An arginine on one of the target's helices sits amid the binding site, with a tryptophan and several glutamates nearby. The target is a nucleotidyl transferase of the AbiEii/AbiGii toxin family from Bacteroidota, and the binder is an antibody Fv. Nothing here is measured in an experiment: every structure and outcome is a computational prediction.

Target sequence: MTRCFVLSDLFAGKMHALVFRNWKSRVKGRDWYDFEWYVRNGTELNFDHLQERIRQFDGLELNKEQFIEKLKERLAHTDINAVKRDVQRFVVNPEELEIWSNDYFLQVADMIRFK

Starting binder: VH: EVQLVESGGGLVQPGGSLRLSCAASGFDFFRYPMNWVRQAPGKGLEWVGEIRLKVQDYTTHYAESVKGRFTISRDDSKNSLYLQMNSLKTEDTAVYYCARDLALPSKDSSRSISLYPWGQGTTVTVSS VL: DIVMTQTPLSLSVTPGQPASISCKSSQSLLSSDGKTYLNWVLQKPGQSPQRLIYEASNRASGVPDRFSGSGSGTDFTLKISRVEAEDVGVYYCMQSLSPPTFGQGTKLEIK

A model of the two together, with the target as the first chain:
């Protein structure tokens, strides 16, 4: 039996990193870029997979609503200019970052679809 | 490099039909709402309509002047945007531009539309 | 639809001098998200339109800093601090709060 990577599981991994990554040295703008990419792609988030990662690595039991609350807290309170500065190294078309704001990413979060 | 290239313009009689295409390259086409804007000879710019993302069921919106006659569609697998124009009128004579919207459409009535880049345009002439 | 009115419709400027273009909307362009959805676009002779200013005052990437946008509510201004020969063309304001609408355009020429 051959195991394949499924976008919904990859999205779950990225969401775990975005919300729970420890930023001792700097913010990881790539996590924000990937989050936007998955949402704009219409990729469904595998919450069962995400919940298992959170339980395993963070020792928490979160439902969907509690996860979205933590996500929005992170999106609202992170220095968006630091995020933009970090991601600029990876972005081919820098004009795509012009709309990035904390409020923009809260709107992106409202577009998440769960598997 | 981000590019949009329109094609399919030409001469058509009133009441006729024409299909325009816009080929996109240099970016992830599926990520962005797309728009058509036109410019009649010697006149200013007029927005024609938009098509949103697959995740938004490819919802479309149109200017009142073209509603019911024009249909916007997209094929994300071909990086292509289309404008089907039916029941053409002499007033539809214009250069037609496609443009990428950099903004994420919200569910609210208000939204940011930030058109960049624009294509070079294709000319439609509706004349008897 | 929101009507956008530009003044003047034509402007002839000596190189190196400032230029100012006014745009007035029939309704406030301030959105519930706190942003003002007013854009400025330039169409140089024989070219397709290109973006200058978004959200009333933000310069698009690659736009020289001699261009600035200001205003709020219903009254907006585009200023060019020192006009250069390459600035010739037709300037449009565009609202993006509802179905987009453009002003009539302001043709800028060098005298």
């Amino acid at each position: 039996m051959t195991r394949c990577f499924v976008l919904s599981d990859l999205f779950a991994g990225k969401m775990h990193a975005l919300v729970f990554r420890n930023w001792k040295s700097r913010v990881k703008g790539r996590d924000w870029y990937d989050f936007e990419w998955y949402v704009r792609n219409g990729t469904e988030l595998n919450f069962d997979h995400l919940q298992e990662r959170i339980r395993q690595f963070d020792g928490l039991e979160l439902n969907k609503e509690q996860f979205i609350e933590k996500l929005k807290e992170r999106l609202a309170h992170t220095d968006i200019n630091a995020v933009k500065r970090d991601v600029q190294r990876f972005v081919v078309n820098p004009e795509e970052l012009e709309i990035w704001s904390n409020d923009y990413f809260l709107q992106v979060a409202d577009m998440i679809r769960f598997k | 490099e981000v590019q949009l290239v329109e094609s399919g313009g030409g001469l058509v009689q009133p009441g006729g039909s024409l299909r325009l295409s816009c080929a996109a390259s240099g970016f992830d086409f599926f990520r962005y709402p797309m728009n058509w804007v036109r410019q009649a000879p010697g006149k200013g710019l007029e927005w024609v309509g938009e098509i949103r993302l697959k995740v938004q069921d490819y919802t479309t919106h149109y200017a009142e002047s073209v509603k019911g006659r024009f249909t916007i569609s997209r094929d994300d697998s071909k990086n292509s945007l289309y404008l089907q124009m039916n029941s053409l009128k002499t007033e539809d004579t214009a250069v037609y531009y496609c443009a990428r919207d950099l903004a994420l459409p919200s569910k609210d009535s208000s939204r940011s539309i930030s058109l960049y880049p624009w294509g070079q345009g294709t000319t439609v002439t509706v004349s008897s | 639809d929101i009507v956008m009115t530009q003044t003047p419709l034509s402007l002839s400027v000596t190189p190196g001098q400032p230029a100012s273009i006014s745009c007035k909307s029939s309704q406030s362009l301030l959105s519930s998200d706190g942003k003002t959805y007013l854009n400025w676009v330039l169409q140089k002779p024989g070219q397709s339109p290109q973006r200058l200013i978004y959200e009333a005052s933000n310069r698009a990437s690659g736009v020289p800093d001699r261009f600035s946008g200001s205003g709020s509510g219903t009254d907006f201004t585009l200023k060019i601090s020192r006009v250069e020969a390459e600035d010739v063309g037709v300037y449009y304001c565009m609202q993006s709060l509802s179905p987009p609408t453009f002003g009539q355009g302001t043709k800028l020429e060098i005298k």

Binder residues are marked HC (heavy chain) or LC (light chain) and numbered sequentially along each chain, not by an antibody scheme. Unmarked residues, such as that arginine, Arg40, belong to the target. Each candidate is made from the running best, initially the starting binder.

Problem: Will HC p.Asp28Ser/p.Tyr32Thr let the binder engage the target more strongly?

Solution: No, less strongly, by prediction. In CDR-H1, HC Asp28 hydrogen-bonds to Trp37, while HC Tyr32 rests against Glu96 and hydrogen-bonds to it. Neither smaller replacement keeps a steady contact, probably for lack of reach, and HC Arg100 loses its salt bridge to Glu96. The blame cannot be divided between the substitutions, and both are dropped.

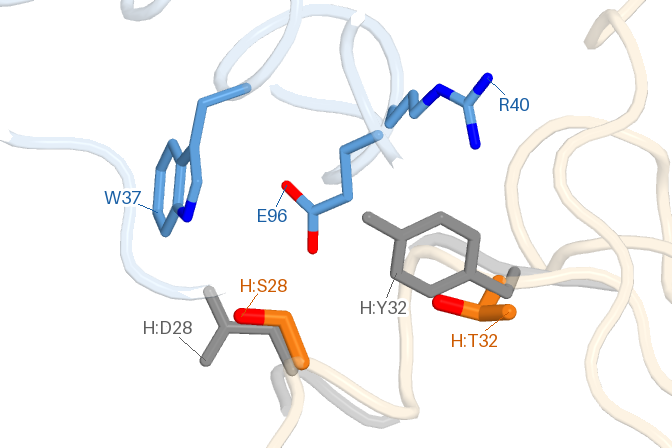
HC p.Asp28Ser/p.Tyr32Thr near Trp37, Arg40 and Glu96, with old side chains gray, new ones orange and target residues blue. Each close-up shows one of several predicted models, with close polar atoms joined by dashes; the discussion ignores those that don't recur across predictions.

Problem: Would LC p.Tyr54Thr help or hurt the interaction with the target?

Solution: Neither, really: predicted binding is about the same. The framework residue LC Tyr54 lies against Glu98, and threonine gives up that contact. The salt bridge from HC Arg100 to Glu96 also disappears, so neither interaction seems essential. The starting binder remains the running best.

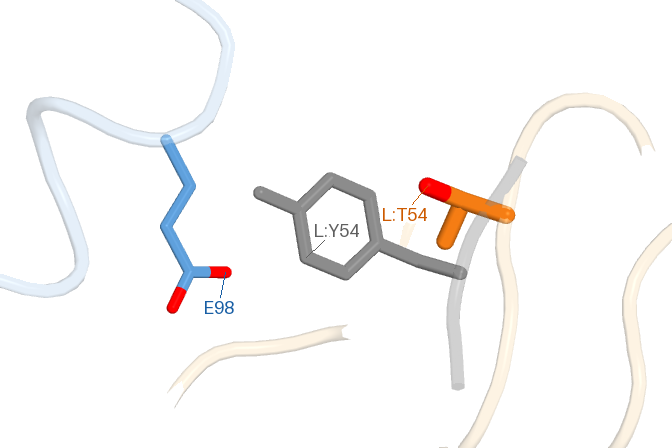
LC p.Tyr54Thr beside Glu98.

Problem: Can the HC p.Pro105Leu variant out-bind the running best?

Solution: Yes, it is predicted to. In CDR-H3, HC Pro105 only grazes Met111, whereas leucine settles against Val39, Arg40, Tyr104, Val108 and Met111. Its longer nonpolar side chain plausibly fills a largely hydrophobic patch that proline leaves open.

Nearby, the HC Ala103 backbone gains a hydrogen bond to Arg40, HC Leu104 meets Ile99, and HC Arg111 hydrogen-bonds to Gln107. These gains apparently outweigh the bonds to Glu96 that HC Tyr32 and HC Arg100 lose. This candidate becomes the running best.

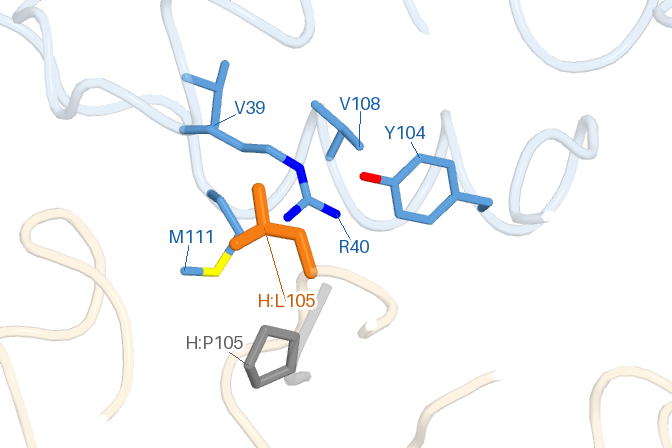
HC p.Pro105Leu with Val39, Arg40, Tyr104, Val108 and Met111.

Problem: Evaluate the effect of LC p.Ser31Tyr on the affinity of the binder for the target.

Solution: There is no discernible effect on computed affinity. Neither serine nor tyrosine at this CDR-L1 position makes lasting contact with the target, so the added ring seems to have nothing to work with. The running best is unchanged.

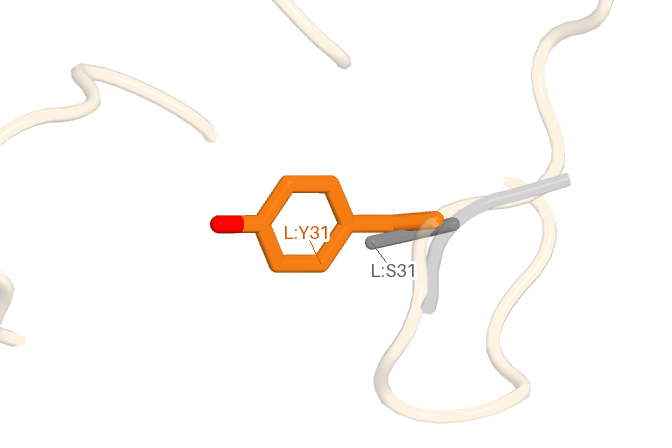
LC p.Ser31Tyr, with no target residue close enough to draw.

Problem: Does HC p.Phe30Asp help or hurt?

Solution: It hurts predicted binding badly. The ring of HC Phe30 in CDR-H1 nestles against Trp37, Arg40 and Asn41, and aspartate holds none of them. HC Leu53 also leaves Arg40, and a new contact between LC Asp33 and Asp103 does not compensate. Even beside an arginine, a small acid appears to be a poor exchange for a broad nonpolar face. Phenylalanine stays.

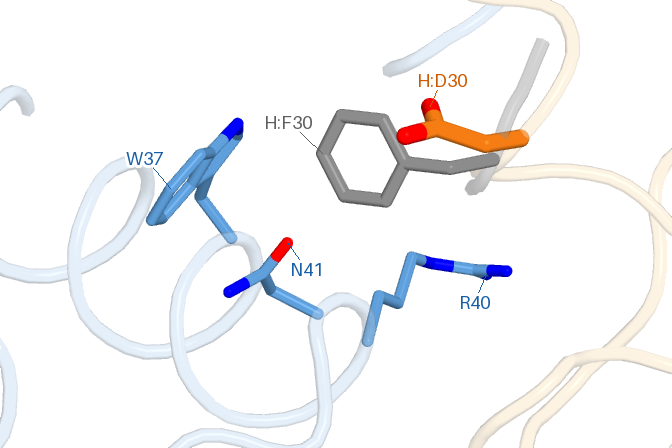
HC p.Phe30Asp with Trp37, Arg40 and Asn41.

Problem: Determine whether binding rises after HC p.Leu105Val/p.Ile113Met.

Solution: No, modelled binding falls sharply. HC Val105 merely brushes Met111, apparently too short for the patch that leucine covers. Also in CDR-H3, HC Ile113 lies against Glu98 and Ile99, while methionine finds no stable partner. HC Ala103 loses its bond to Arg40, though HC Tyr32 regains Glu96. Either substitution could account for much of the fall, and neither is kept.

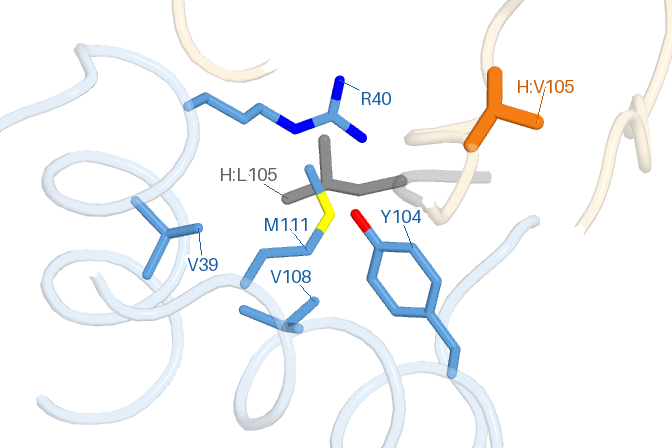
HC p.Leu105Val with Val39, Arg40, Tyr104, Val108 and Met111.

Problem: Will HC p.Leu53Asp/LC p.Tyr54Phe let the binder engage the target more strongly?

Solution: No, it is expected to bind less strongly. HC Leu53 in CDR-H2 leans on Arg40, but aspartate forms no steady contact despite its opposite charge. HC Phe30 also slips off Arg40, and HC Arg31 loses a hydrogen bond to Tyr33. LC Phe54 preserves the contact with Glu98, which makes the HC substitution the likelier cause, though it is not tested alone. Both are set aside.

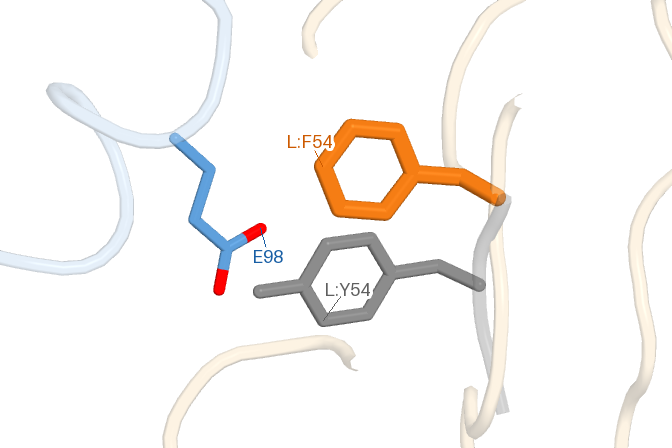
LC p.Tyr54Phe beside Glu98.

Problem: Would HC p.Ala103Arg/p.Leu105Tyr help or hurt the interaction with the target?

Solution: Hurt, and by a large predicted margin. HC Arg103 reaches Ile99 but lacks alanine's backbone hydrogen bond to Arg40, which now bonds to HC Leu102. HC Tyr105 leaves the hydrophobic patch, only skimming Met111, and HC Gly26 loses its backbone bond to Asn93. The bulkier pair may force CDR-H3 to sit differently, although their separate effects are unknown. The running best stands.

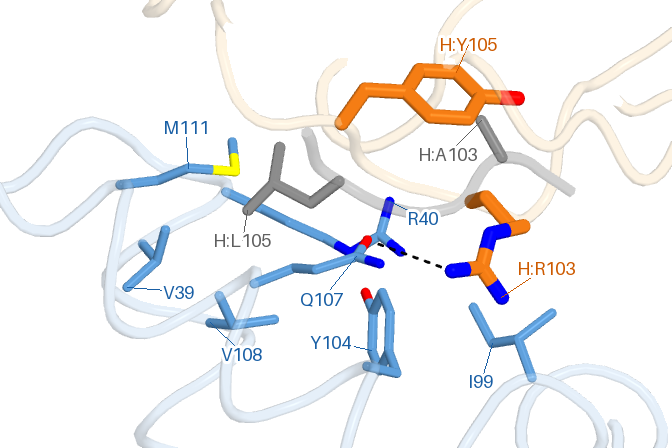
HC p.Ala103Arg/p.Leu105Tyr with target residues including Arg40, Ile99, Tyr104 and Met111.

Problem: Can the HC p.Phe30Tyr variant out-bind the running best?

Solution: No, it falls far short in the prediction. Tyrosine hydrogen-bonds to Trp37 and still touches Asn41, but gives up phenylalanine's close packing with Trp37 and Arg40. Accommodating the hydroxyl probably displaces the ring, at a cost the new bond cannot repay. The substitution is discarded.

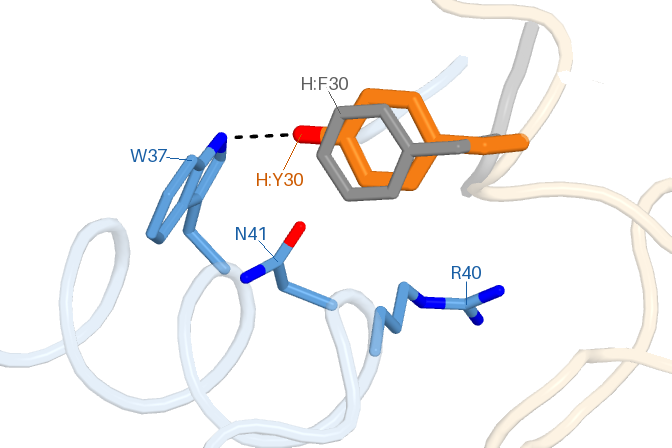
HC p.Phe30Tyr with Trp37, Arg40 and Asn41.

Problem: Evaluate the effect of HC p.Tyr32Asp on the binder's affinity for the target.

Solution: Predicted affinity increases. In the running best, HC Tyr32 has only glancing contact with Arg40 and Glu96, so there is little to lose. Aspartate forms a salt bridge with Arg40, the likely source of the gain. Placement seems decisive, since the aspartates at HC positions 30 and 53 make no such bridge. HC Asp32 joins HC Leu105 in the running best.

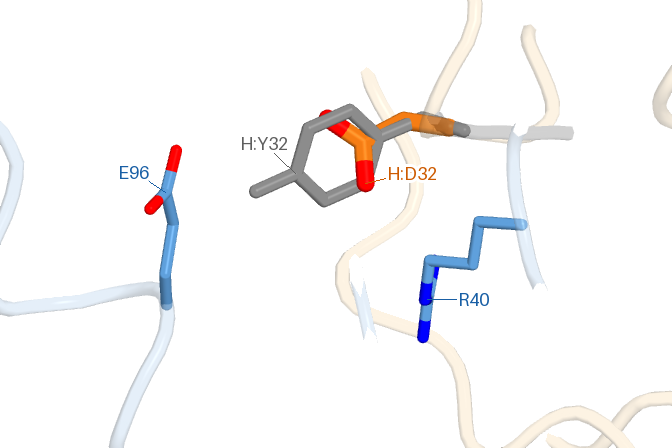
HC p.Tyr32Asp with Arg40 and Glu96.

Problem: With HC Asp32 in place, does HC p.Phe30Tyr help or hurt?

Solution: It hurts computed binding. This time tyrosine keeps its packing with Trp37 and Asn41 while hydrogen-bonding to Trp37, but it still loses Arg40. HC Leu53 also parts from Arg40, and HC Arg31 loses its bond to Tyr33. Every replacement tried for HC Phe30 sacrifices its contact with Arg40, suggesting that this contact matters. Phenylalanine is retained.

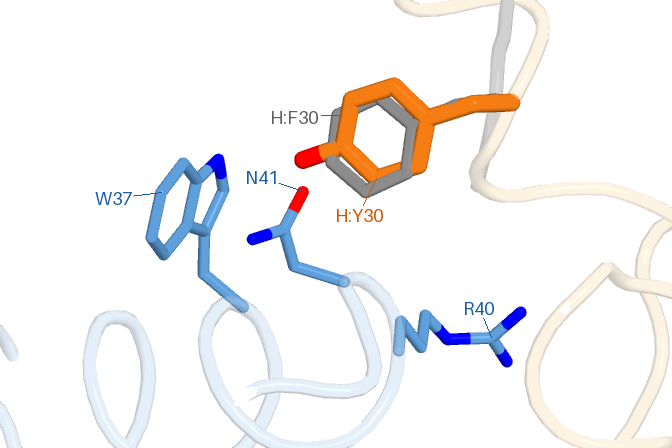
HC p.Phe30Tyr, again with Trp37, Arg40 and Asn41.

Problem: Determine whether binding rises after HC p.Arg31Lys.

Solution: No, predicted binding stays flat. Lysine at this CDR-H1 position preserves the hydrogen bond to Tyr33, the salt bridge to Glu96, and the packing and backbone bond with Arg40. It loses the salt bridge to Glu36, but also removes a close approach of like charges at Arg40. These effects may cancel, and HC Arg31 stays.

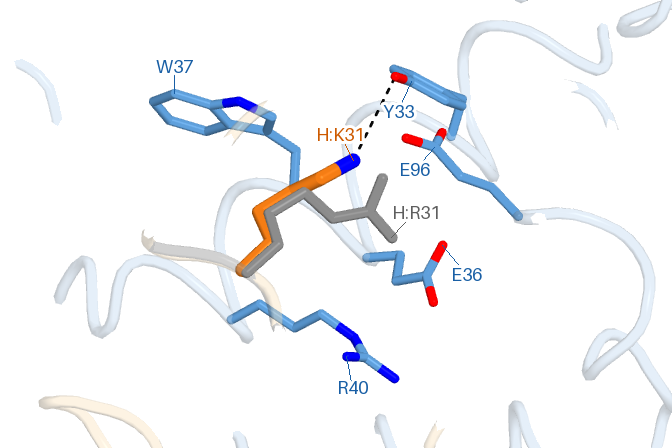
HC p.Arg31Lys with Tyr33, Glu36, Trp37, Arg40 and Glu96.

Problem: Will HC p.Gly26Ser let the binder engage the target more strongly?

Solution: No, about as strongly, as modelled. This CDR-H1 residue hydrogen-bonds to Asn93 through its backbone, which serine does as well as glycine. The added side chain gains no contact and is not carried forward.

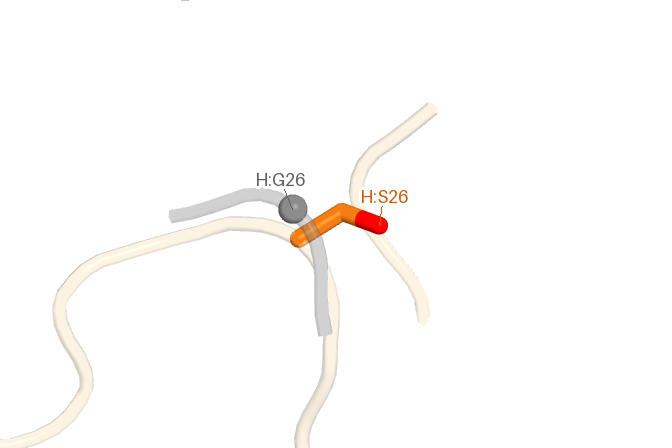
HC p.Gly26Ser, with no target residue near enough to be shown.

Problem: Would HC p.Ala103Val help or hurt the interaction with the target?

Solution: It is predicted to hurt greatly. The backbone hydrogen bond to Arg40 survives, and HC Asp57 even gains a salt bridge to Arg113, so the contacts do not explain the result. Since the candidate with arginine here also fares poorly, the loop may need a small residue at this position. Alanine remains.

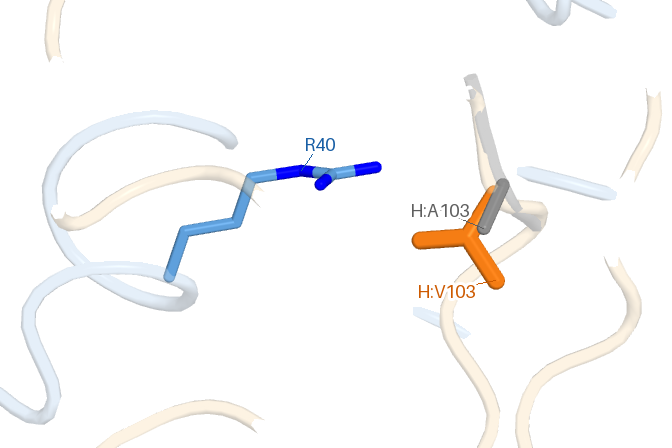
HC p.Ala103Val beside Arg40.

Problem: Can the LC p.Ser31Tyr/p.Lys35Arg variant out-bind the running best?

Solution: Yes, by prediction it can. In CDR-L1, LC Lys35 has no steady partner, whereas arginine lies against Ile99 and hydrogen-bonds to the Ile99 backbone and to Ser101. Its broad guanidinium group, rich in hydrogen-bond donors, seems well suited to this target loop. LC Tyr31 still makes no lasting contact and is neutral when tried alone on an earlier running best, so arginine probably supplies the gain. Both substitutions are kept.

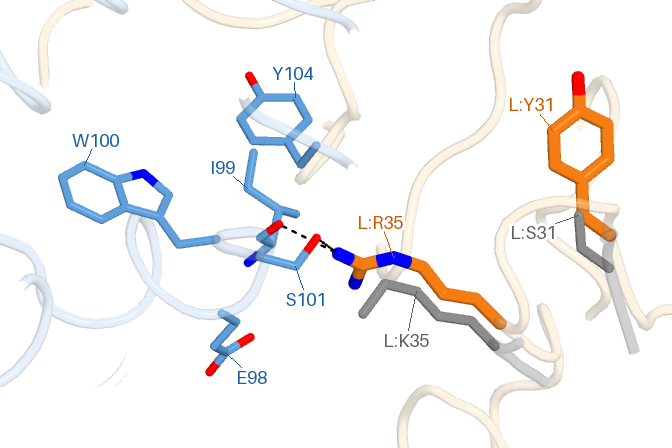
LC p.Ser31Tyr/p.Lys35Arg with Glu98, Ile99, Trp100, Ser101 and Tyr104.

The best design overall combines HC p.Tyr32Asp/p.Pro105Leu with LC p.Ser31Tyr/p.Lys35Arg. It is predicted to bind far better than the starting binder, and its interface is modelled with confidence.

Final binder: VH: EVQLVESGGGLVQPGGSLRLSCAASGFDFFRDPMNWVRQAPGKGLEWVGEIRLKVQDYTTHYAESVKGRFTISRDDSKNSLYLQMNSLKTEDTAVYYCARDLALLSKDSSRSISLYPWGQGTTVTVSS VL: DIVMTQTPLSLSVTPGQPASISCKSSQSLLYSDGRTYLNWVLQKPGQSPQRLIYEASNRASGVPDRFSGSGSGTDFTLKISRVEAEDVGVYYCMQSLSPPTFGQGTKLEIK

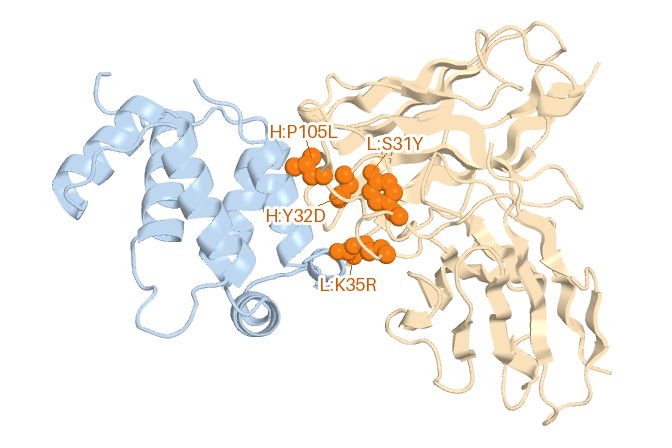
The whole final complex, with the target pale blue, the binder pale orange and side chains that differ from the start as orange spheres.

What does this target want from a binder? The predictions favor surrounding Arg40 with complementary chemistry: a phenylalanine ring at HC 30 that also covers Trp37, an aspartate at HC 32 for the salt bridge, and backbone hydrogen bonds from a basic residue at HC 31 and a small alanine at HC 103. They favor leucine at HC 105 for the patch around Val39, Tyr104 and Met111, and arginine at LC 35 for the loop at Ile99 and Ser101. HC Arg100 and LC Arg51 pair with Glu95 and Glu98, though neither is varied, while HC 26, LC 31 and LC 54 tolerate the single substitutions tried.

The predictions disfavor tyrosine or aspartate at HC 30 and valine at HC 103. Less certainly, because the evidence comes from paired substitutions, they argue against a shorter or bulkier side chain at HC 105 and against giving up HC Asp28, HC Leu53 or HC Ile113. New polar contacts fare best where they displace no existing packing.